# Shaping a minibinder against a thioredoxin family protein

The starting design is a helical minibinder of 85 residues that lays its fourth helix across a thioredoxin family protein from the TACK group. All structures and binding outcomes described here are computed, not measured.

Target: MKIGESMPSFKLKDIYGREISEEDFKDKRILVLIFASNVCPVYRDYEDRIIQIQKEYRNKNVQIIAINSNAGEKESIEEMKKRAIEKGYNFPYLKDESQELATKLGAICTPHVFIFDEKRKLRYQGRIDDNRNPNLVKSNDLRKALDLLLESKEIQEPITRPFGCSIVWKN

Starting binder: NEEEELYEELLEILEKGEEYNYKTMKKFFEKAEELGKEEELEEKAFELLKEYAKENGFSPIEYFHAKQAMKALFEMLREKRKKKQ

Along helix 4, the binder meets target Tyr16, Arg18 and Ile85, with salt bridges at either end. Helix 2 rests against target Glu86, while backbone groups elsewhere hydrogen-bond to target Lys55 and Arg58. Each mutant is built from, and compared with, the best design so far, called the template.

## Helix 4 and its neighbours

The first mutant changes phenylalanine 64, which lies against target Arg18, to tyrosine. Its predicted binding is stronger than that of the starting design, and it becomes the template. The ring keeps its contact, and the added hydroxyl hydrogen-bonds to target Asp14, which probably explains the gain.

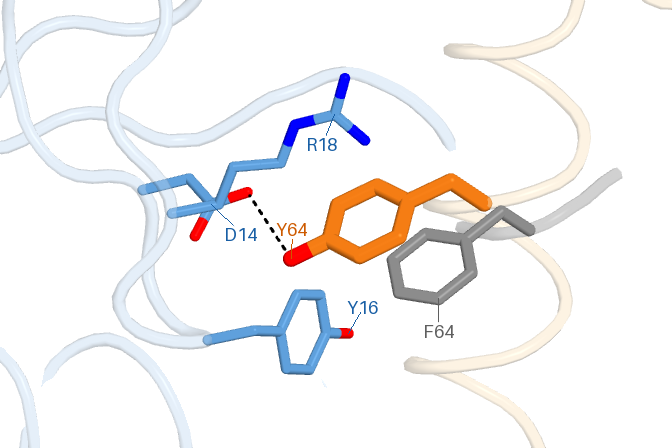
Phenylalanine 64 to tyrosine, with the old side chain gray, the new one orange, and target Asp14, Tyr16 and Arg18 blue. Here and below, any dashes link polar atoms that lie close in one sampled model; the discussion ignores those that don't recur across predictions.

The next combines glycine 57 to proline, alanine 69 to arginine and leucine 73 to phenylalanine. Gly57 and Ala69 make backbone hydrogen bonds to target Arg58 and Tyr16, respectively, and Leu73 touches target Ile85. In a word, the prediction is worse. Arg69 reaches target Asn90, but those bonds vanish, as does one from binder Asn56, and Phe73 only grazes Ile85. Proline may distort the loop, though its effect is not isolated.

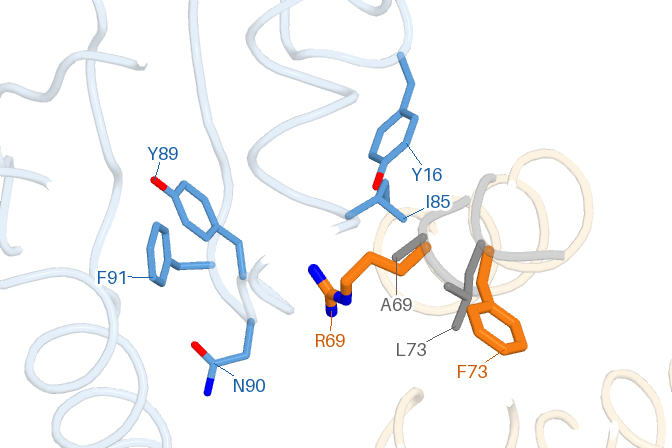
Alanine 69 to arginine and leucine 73 to phenylalanine, near target Tyr16, Ile85 and Asn90.

Lysine 16 to arginine is paired with tyrosine 64 to phenylalanine. The Lys16 backbone bonds to target Lys55, and Tyr64 to target Asp14. The complex is predicted to form far less readily. No reliable arrangement emerges, so the missing hydroxyl is only a suspect.

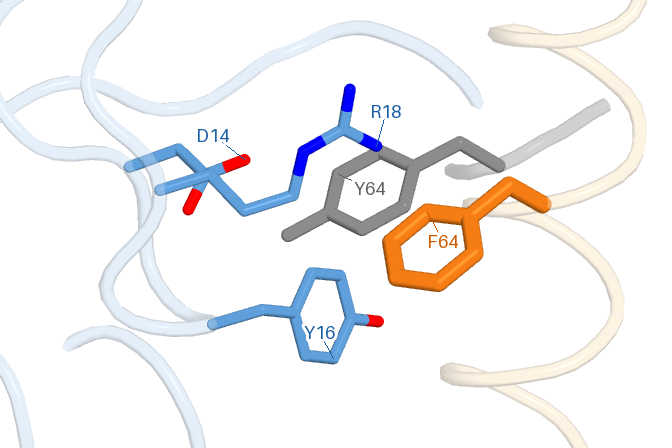
Tyrosine 64 to phenylalanine, beside target Asp14, Tyr16 and Arg18.

Another mutant takes isoleucine 61 to alanine, glutamine 68 to isoleucine and alanine 69 to tryptophan. Ile61 skims the patch around target Ile20, and the others contact target Tyr16. These substitutions are expected to weaken the complex greatly. The binder cannot be placed with confidence, perhaps because tryptophan is too bulky for the site.

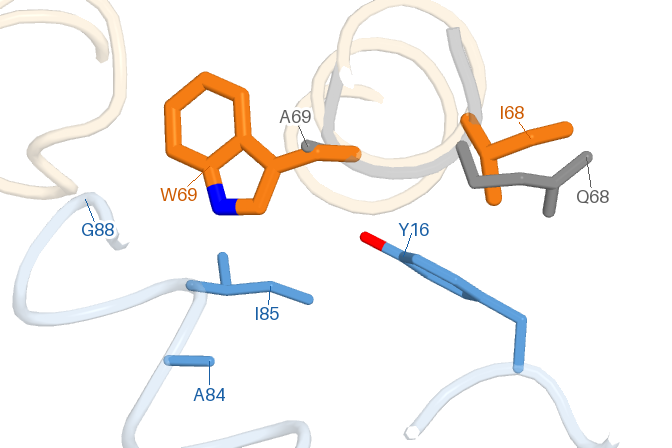
Alanine 69 to tryptophan and glutamine 68 to isoleucine, near target Tyr16 and Ile85.

Glutamine 68 to tryptophan, leucine 73 to valine and methionine 76 to asparagine come next. Between them, the old residues cover target Tyr16, Lys82, Ile85 and Glu86. This mutant is predicted to bind far worse. Its position is again uncertain, but shorter side chains at 73 and 76 with a bulky ring at 68 could spoil the fit.

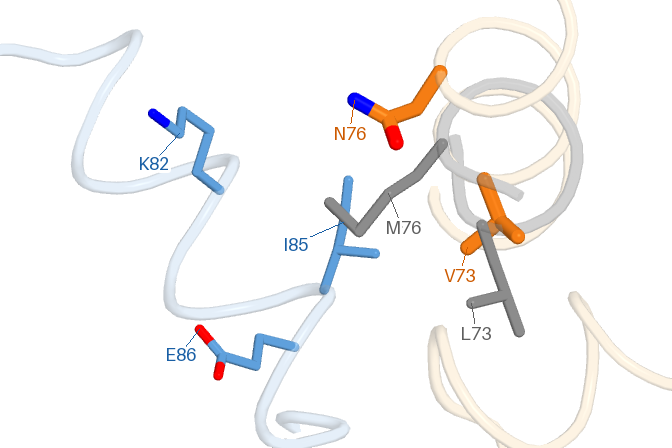
Methionine 76 to asparagine and leucine 73 to valine, facing target Lys82, Ile85 and Glu86.

The following mutant changes isoleucine 61 to methionine, glutamine 68 to methionine and leucine 73 to serine. Ile61 makes only glancing contacts, while Gln68 meets target Tyr16 and Leu73 meets target Ile85. Computationally, it binds far more favorably than the template, which it replaces. Met61 settles against target Ile20, Asp24 and Phe25, Met68 stays on Tyr16, and Ser73 hardly reaches Ile85. Helix 2 gains contacts with target Ile85 and Lys87, although the backbone bonds to target Arg58 disappear. Methionine's flexible reach into a largely nonpolar patch plausibly helps, but the substitutions share the credit.

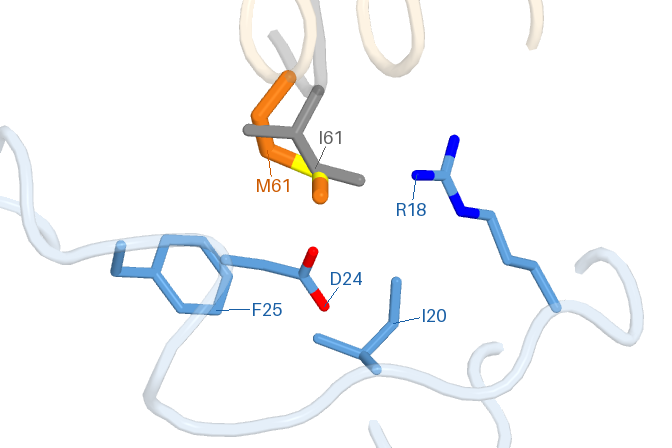
Isoleucine 61 to methionine, with target Arg18, Ile20, Asp24 and Phe25.

Methionine 68 to glutamate alters a residue resting on target Tyr16. Modelled binding is weaker than that of the template. Glu68 still touches the ring, but binder Glu18 loses its salt bridge to target Lys55. Partly burying a carboxylate probably costs more than burying methionine.

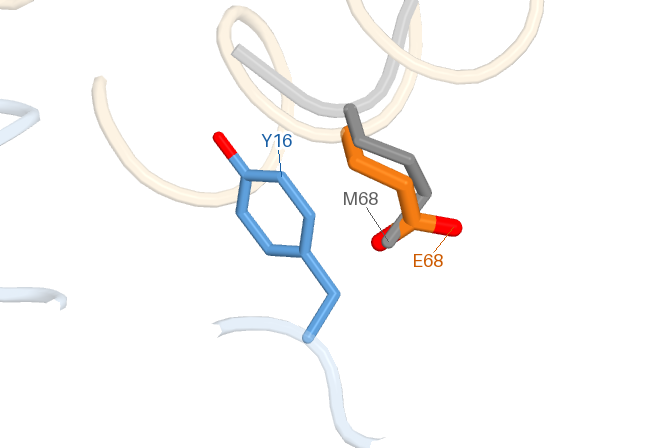
Methionine 68 to glutamate, against target Tyr16.

## Helix 2 and the polar contacts of helix 4

Lysine 26 to glutamate reverses a charge on helix 2 that has no lasting target contact. The predicted verdict is simply worse. Glu26 also lacks a partner. Binder Lys16 regains its bond to target Lys55, but binder Lys23 and Met76 lose their packing against target Lys87 and Glu86, respectively. No direct contact explains the result.

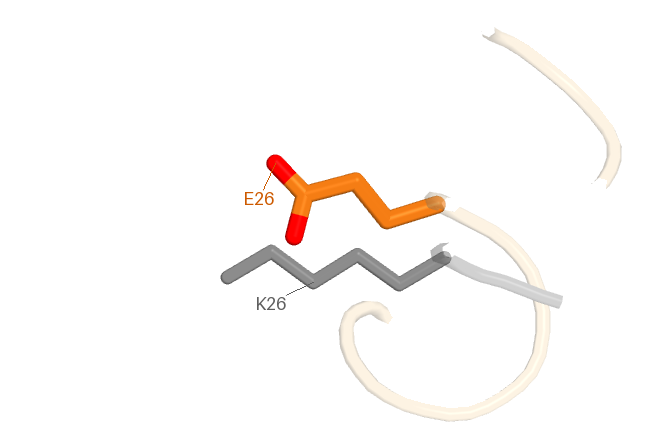
Lysine 26 to glutamate, with no target residue near enough to draw.

Glutamate 62 to aspartate accompanies histidine 65 to leucine. Glu62 forms salt bridges with target Lys28 and Arg58, and His65 now sits on target Pro92. The complex is expected to form less readily. Asp62 keeps only the Lys28 bridge, Leu65 stays on Pro92, and helix 2 loses packing. The shorter acid or the loss of histidine's polar ring could be responsible.

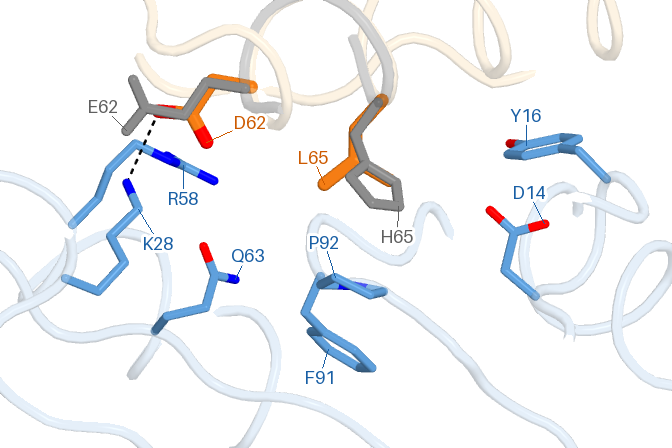
Histidine 65 to leucine and glutamate 62 to aspartate, near target Lys28, Arg58 and Pro92.

Tyrosine 22 to alanine, methionine 61 to lysine and histidine 65 to tyrosine are made together. Tyr22 covers target Ile85 and Glu86, Met61 the target's Ile20 patch, and His65 target Pro92. The mutant is predicted to bind much worse. There is no trustworthy structure to inspect, but removing a ring and putting charge into a largely nonpolar contact are both plausible costs.

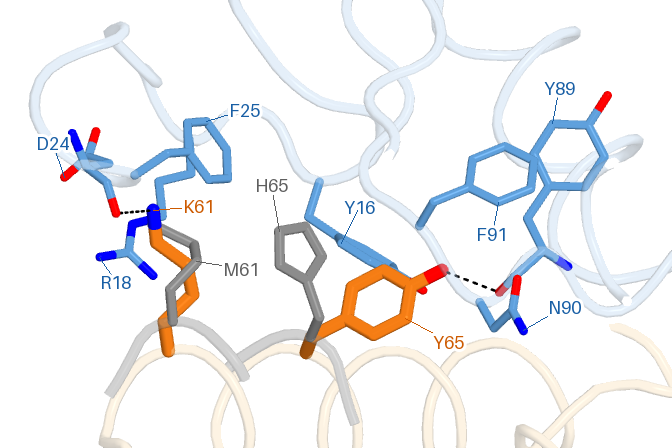
Methionine 61 to lysine and histidine 65 to tyrosine, near target Tyr16, Asp24 and Phe25.

Lysine 80 to serine replaces the salt-bridge partner of target Glu86. Computed binding compares unfavorably with the template's. Ser80 makes no persistent contact, suggesting that this site needs length and positive charge.

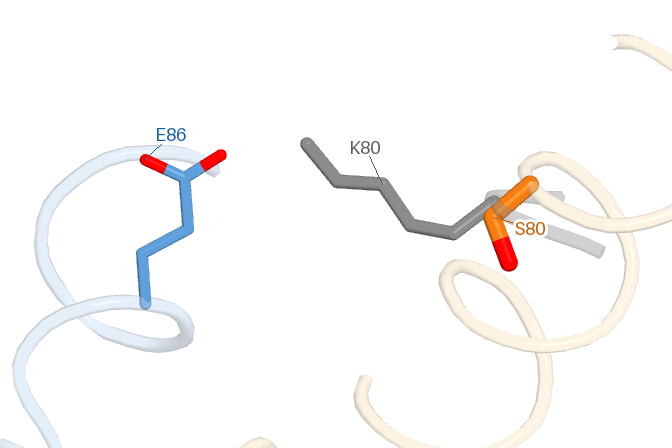
Lysine 80 to serine, opposite target Glu86.

Glutamate 62 to aspartate is now combined with alanine 69 to arginine. Glu62 pairs with target Lys28 and Arg58, and the Ala69 backbone bonds to target Tyr16. Predicted binding is stronger than that of the template, and both substitutions are carried forward. Arg69 keeps the backbone bond and reaches target Asn90, while binder His65 gains a hydrogen bond to target Asp14 and contact with Tyr16. Asp62 holds target Lys28 despite the like charge of target Asp27 nearby. Each substitution appears in an earlier, weaker mutant, so context evidently matters.

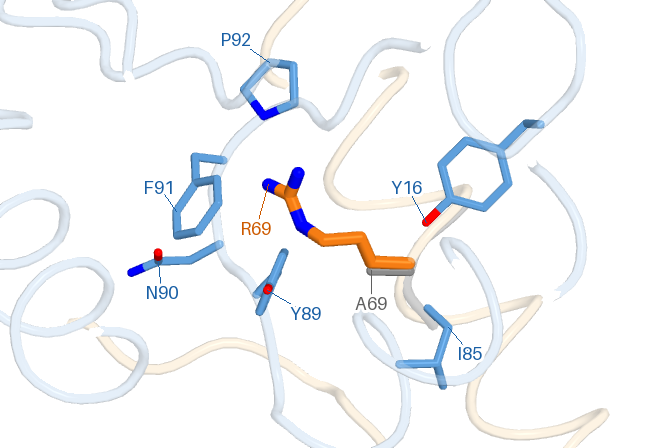
Alanine 69 to arginine, among target Tyr16, Tyr89, Asn90 and Phe91.

## The loop after helix 1 and the central face

Glycine 17 to glutamine adds a side chain where the loop brushes target Lys55 and Arg58. In short, the prediction is far worse. Gln17 meets Lys55, but binder Lys23 loses its hold on target Lys87. Glycine may permit a loop shape that positions helix 2.

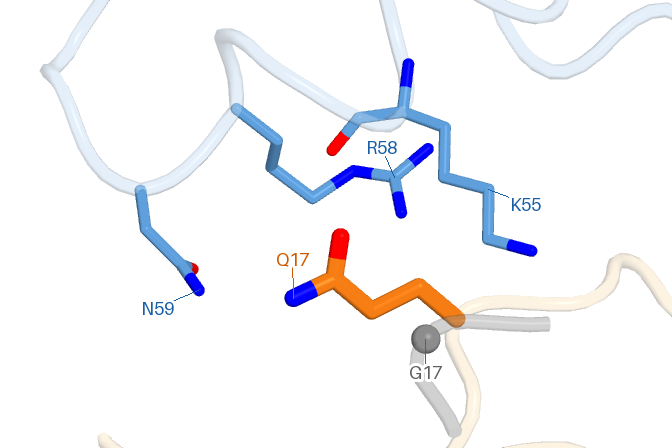
Glycine 17 to glutamine, near target Lys55, Arg58 and Asn59.

Tyrosine 64 to phenylalanine is next made alone, at the residue touching target Asp14 and Arg18. The complex is predicted to form much less readily. Phe64 stays against Arg18 but cannot hydrogen-bond to Asp14, and binder Met61 slips off target Phe25. Since only the hydroxyl differs, its bond is probably important.

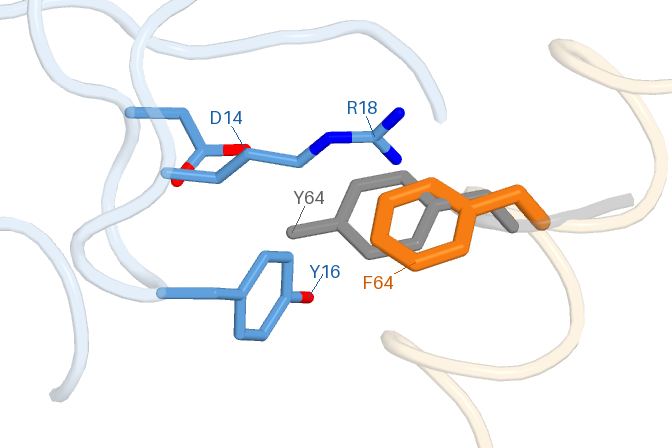
Tyrosine 64 to phenylalanine, with target Asp14, Tyr16 and Arg18.

Glycine 17 to leucine joins glutamate 18 to aspartate and tyrosine 22 to phenylalanine. Gly17 lies near target Lys55, Glu18 pairs with that lysine, and Tyr22 covers target Ile85 and Glu86. The combination is expected to weaken the complex greatly. Leu17 finds no steady partner, Asp18 turns to target Arg58 and Asn90, and binder Glu19 takes over Lys55. Phe22 retains only Ile85, and binder Lys23 loses its bond to target Lys87. The loop's new pairings may come at the expense of helix 2.

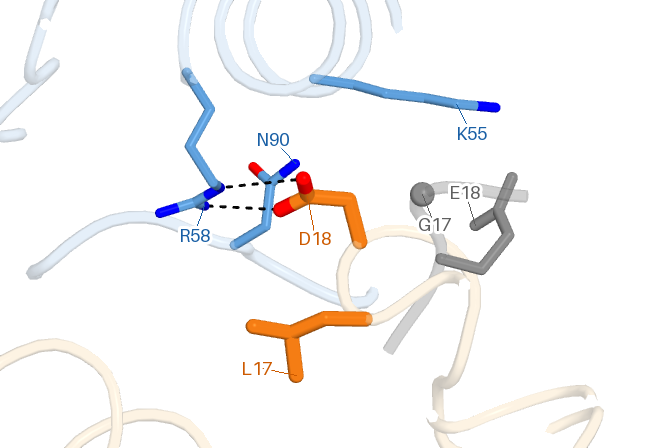
Glutamate 18 to aspartate and glycine 17 to leucine, near target Lys55, Arg58 and Asn90.

Another mutant carries glutamate 19 to leucine, arginine 69 to lysine and methionine 76 to tryptophan. Glu19 pairs with target Arg58, Arg69 contacts target Tyr16 and Asn90, and Met76 spans target Lys82, Ile85 and Glu86. It is predicted to bind far worse. Leu19 and Trp76 make no stable contact, and Lys69 shifts to the backbone of target Gly88 and Tyr89. Lost charge pairing and lost packing probably both contribute.

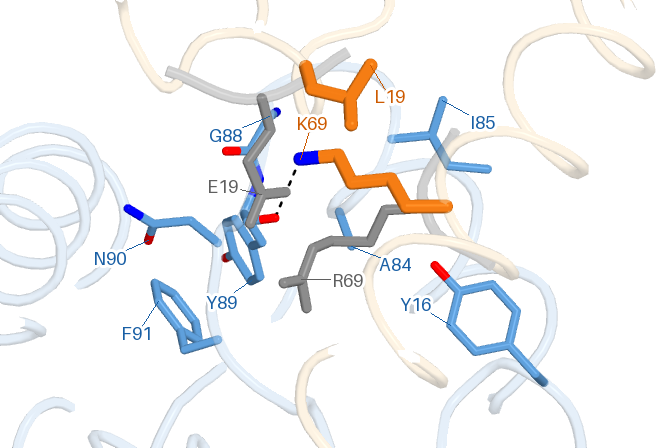
Arginine 69 to lysine and glutamate 19 to leucine, near target Tyr16, Gly88, Tyr89 and Asn90.

## The whole interface

The best design carries Met61, Asp62, Tyr64, Met68, Arg69 and Ser73. Its interface is modelled confidently, and it is predicted to bind far better than the start.

Final binder: NEEEELYEELLEILEKGEEYNYKTMKKFFEKAEELGKEEELEEKAFELLKEYAKENGFSPMDYYHAKMRMKASFEMLREKRKKKQ

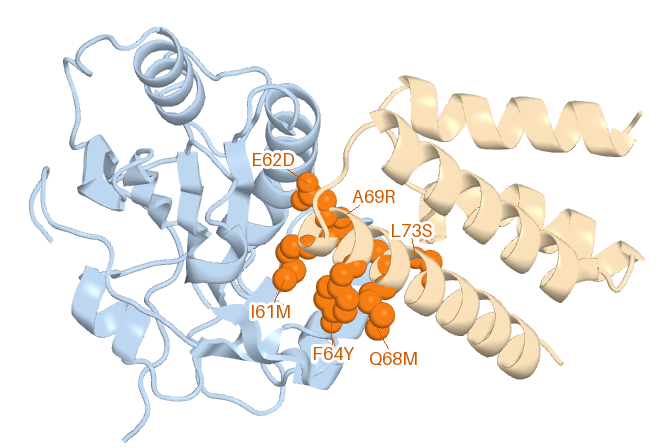
The final complex, with the target pale blue, the binder pale orange and the changed side chains as orange spheres.

The predictions favor an interface carried by helix 4. Single substitutions give the clearest evidence: tyrosine at 64 to hydrogen-bond with target Asp14, methionine over an acid at 68 beside target Tyr16, and lysine at 80 for target Glu86. Combined substitutions suggest flexible nonpolar chains at 61 and 76, facing target Ile20 and Ile85 respectively, with an acid at 62, histidine at 65 and arginine at 69.

Beside this helix, the predictions favor a binder with glycine at 17, glutamates at 18 and 19, tyrosine at 22 and lysine at 26, while its Lys23 stays against target Lys87. They argue against enlarging position 17, removing the hydroxyl at 64 or shortening Lys80 and, more tentatively, against tryptophan at 68, 69 or 76.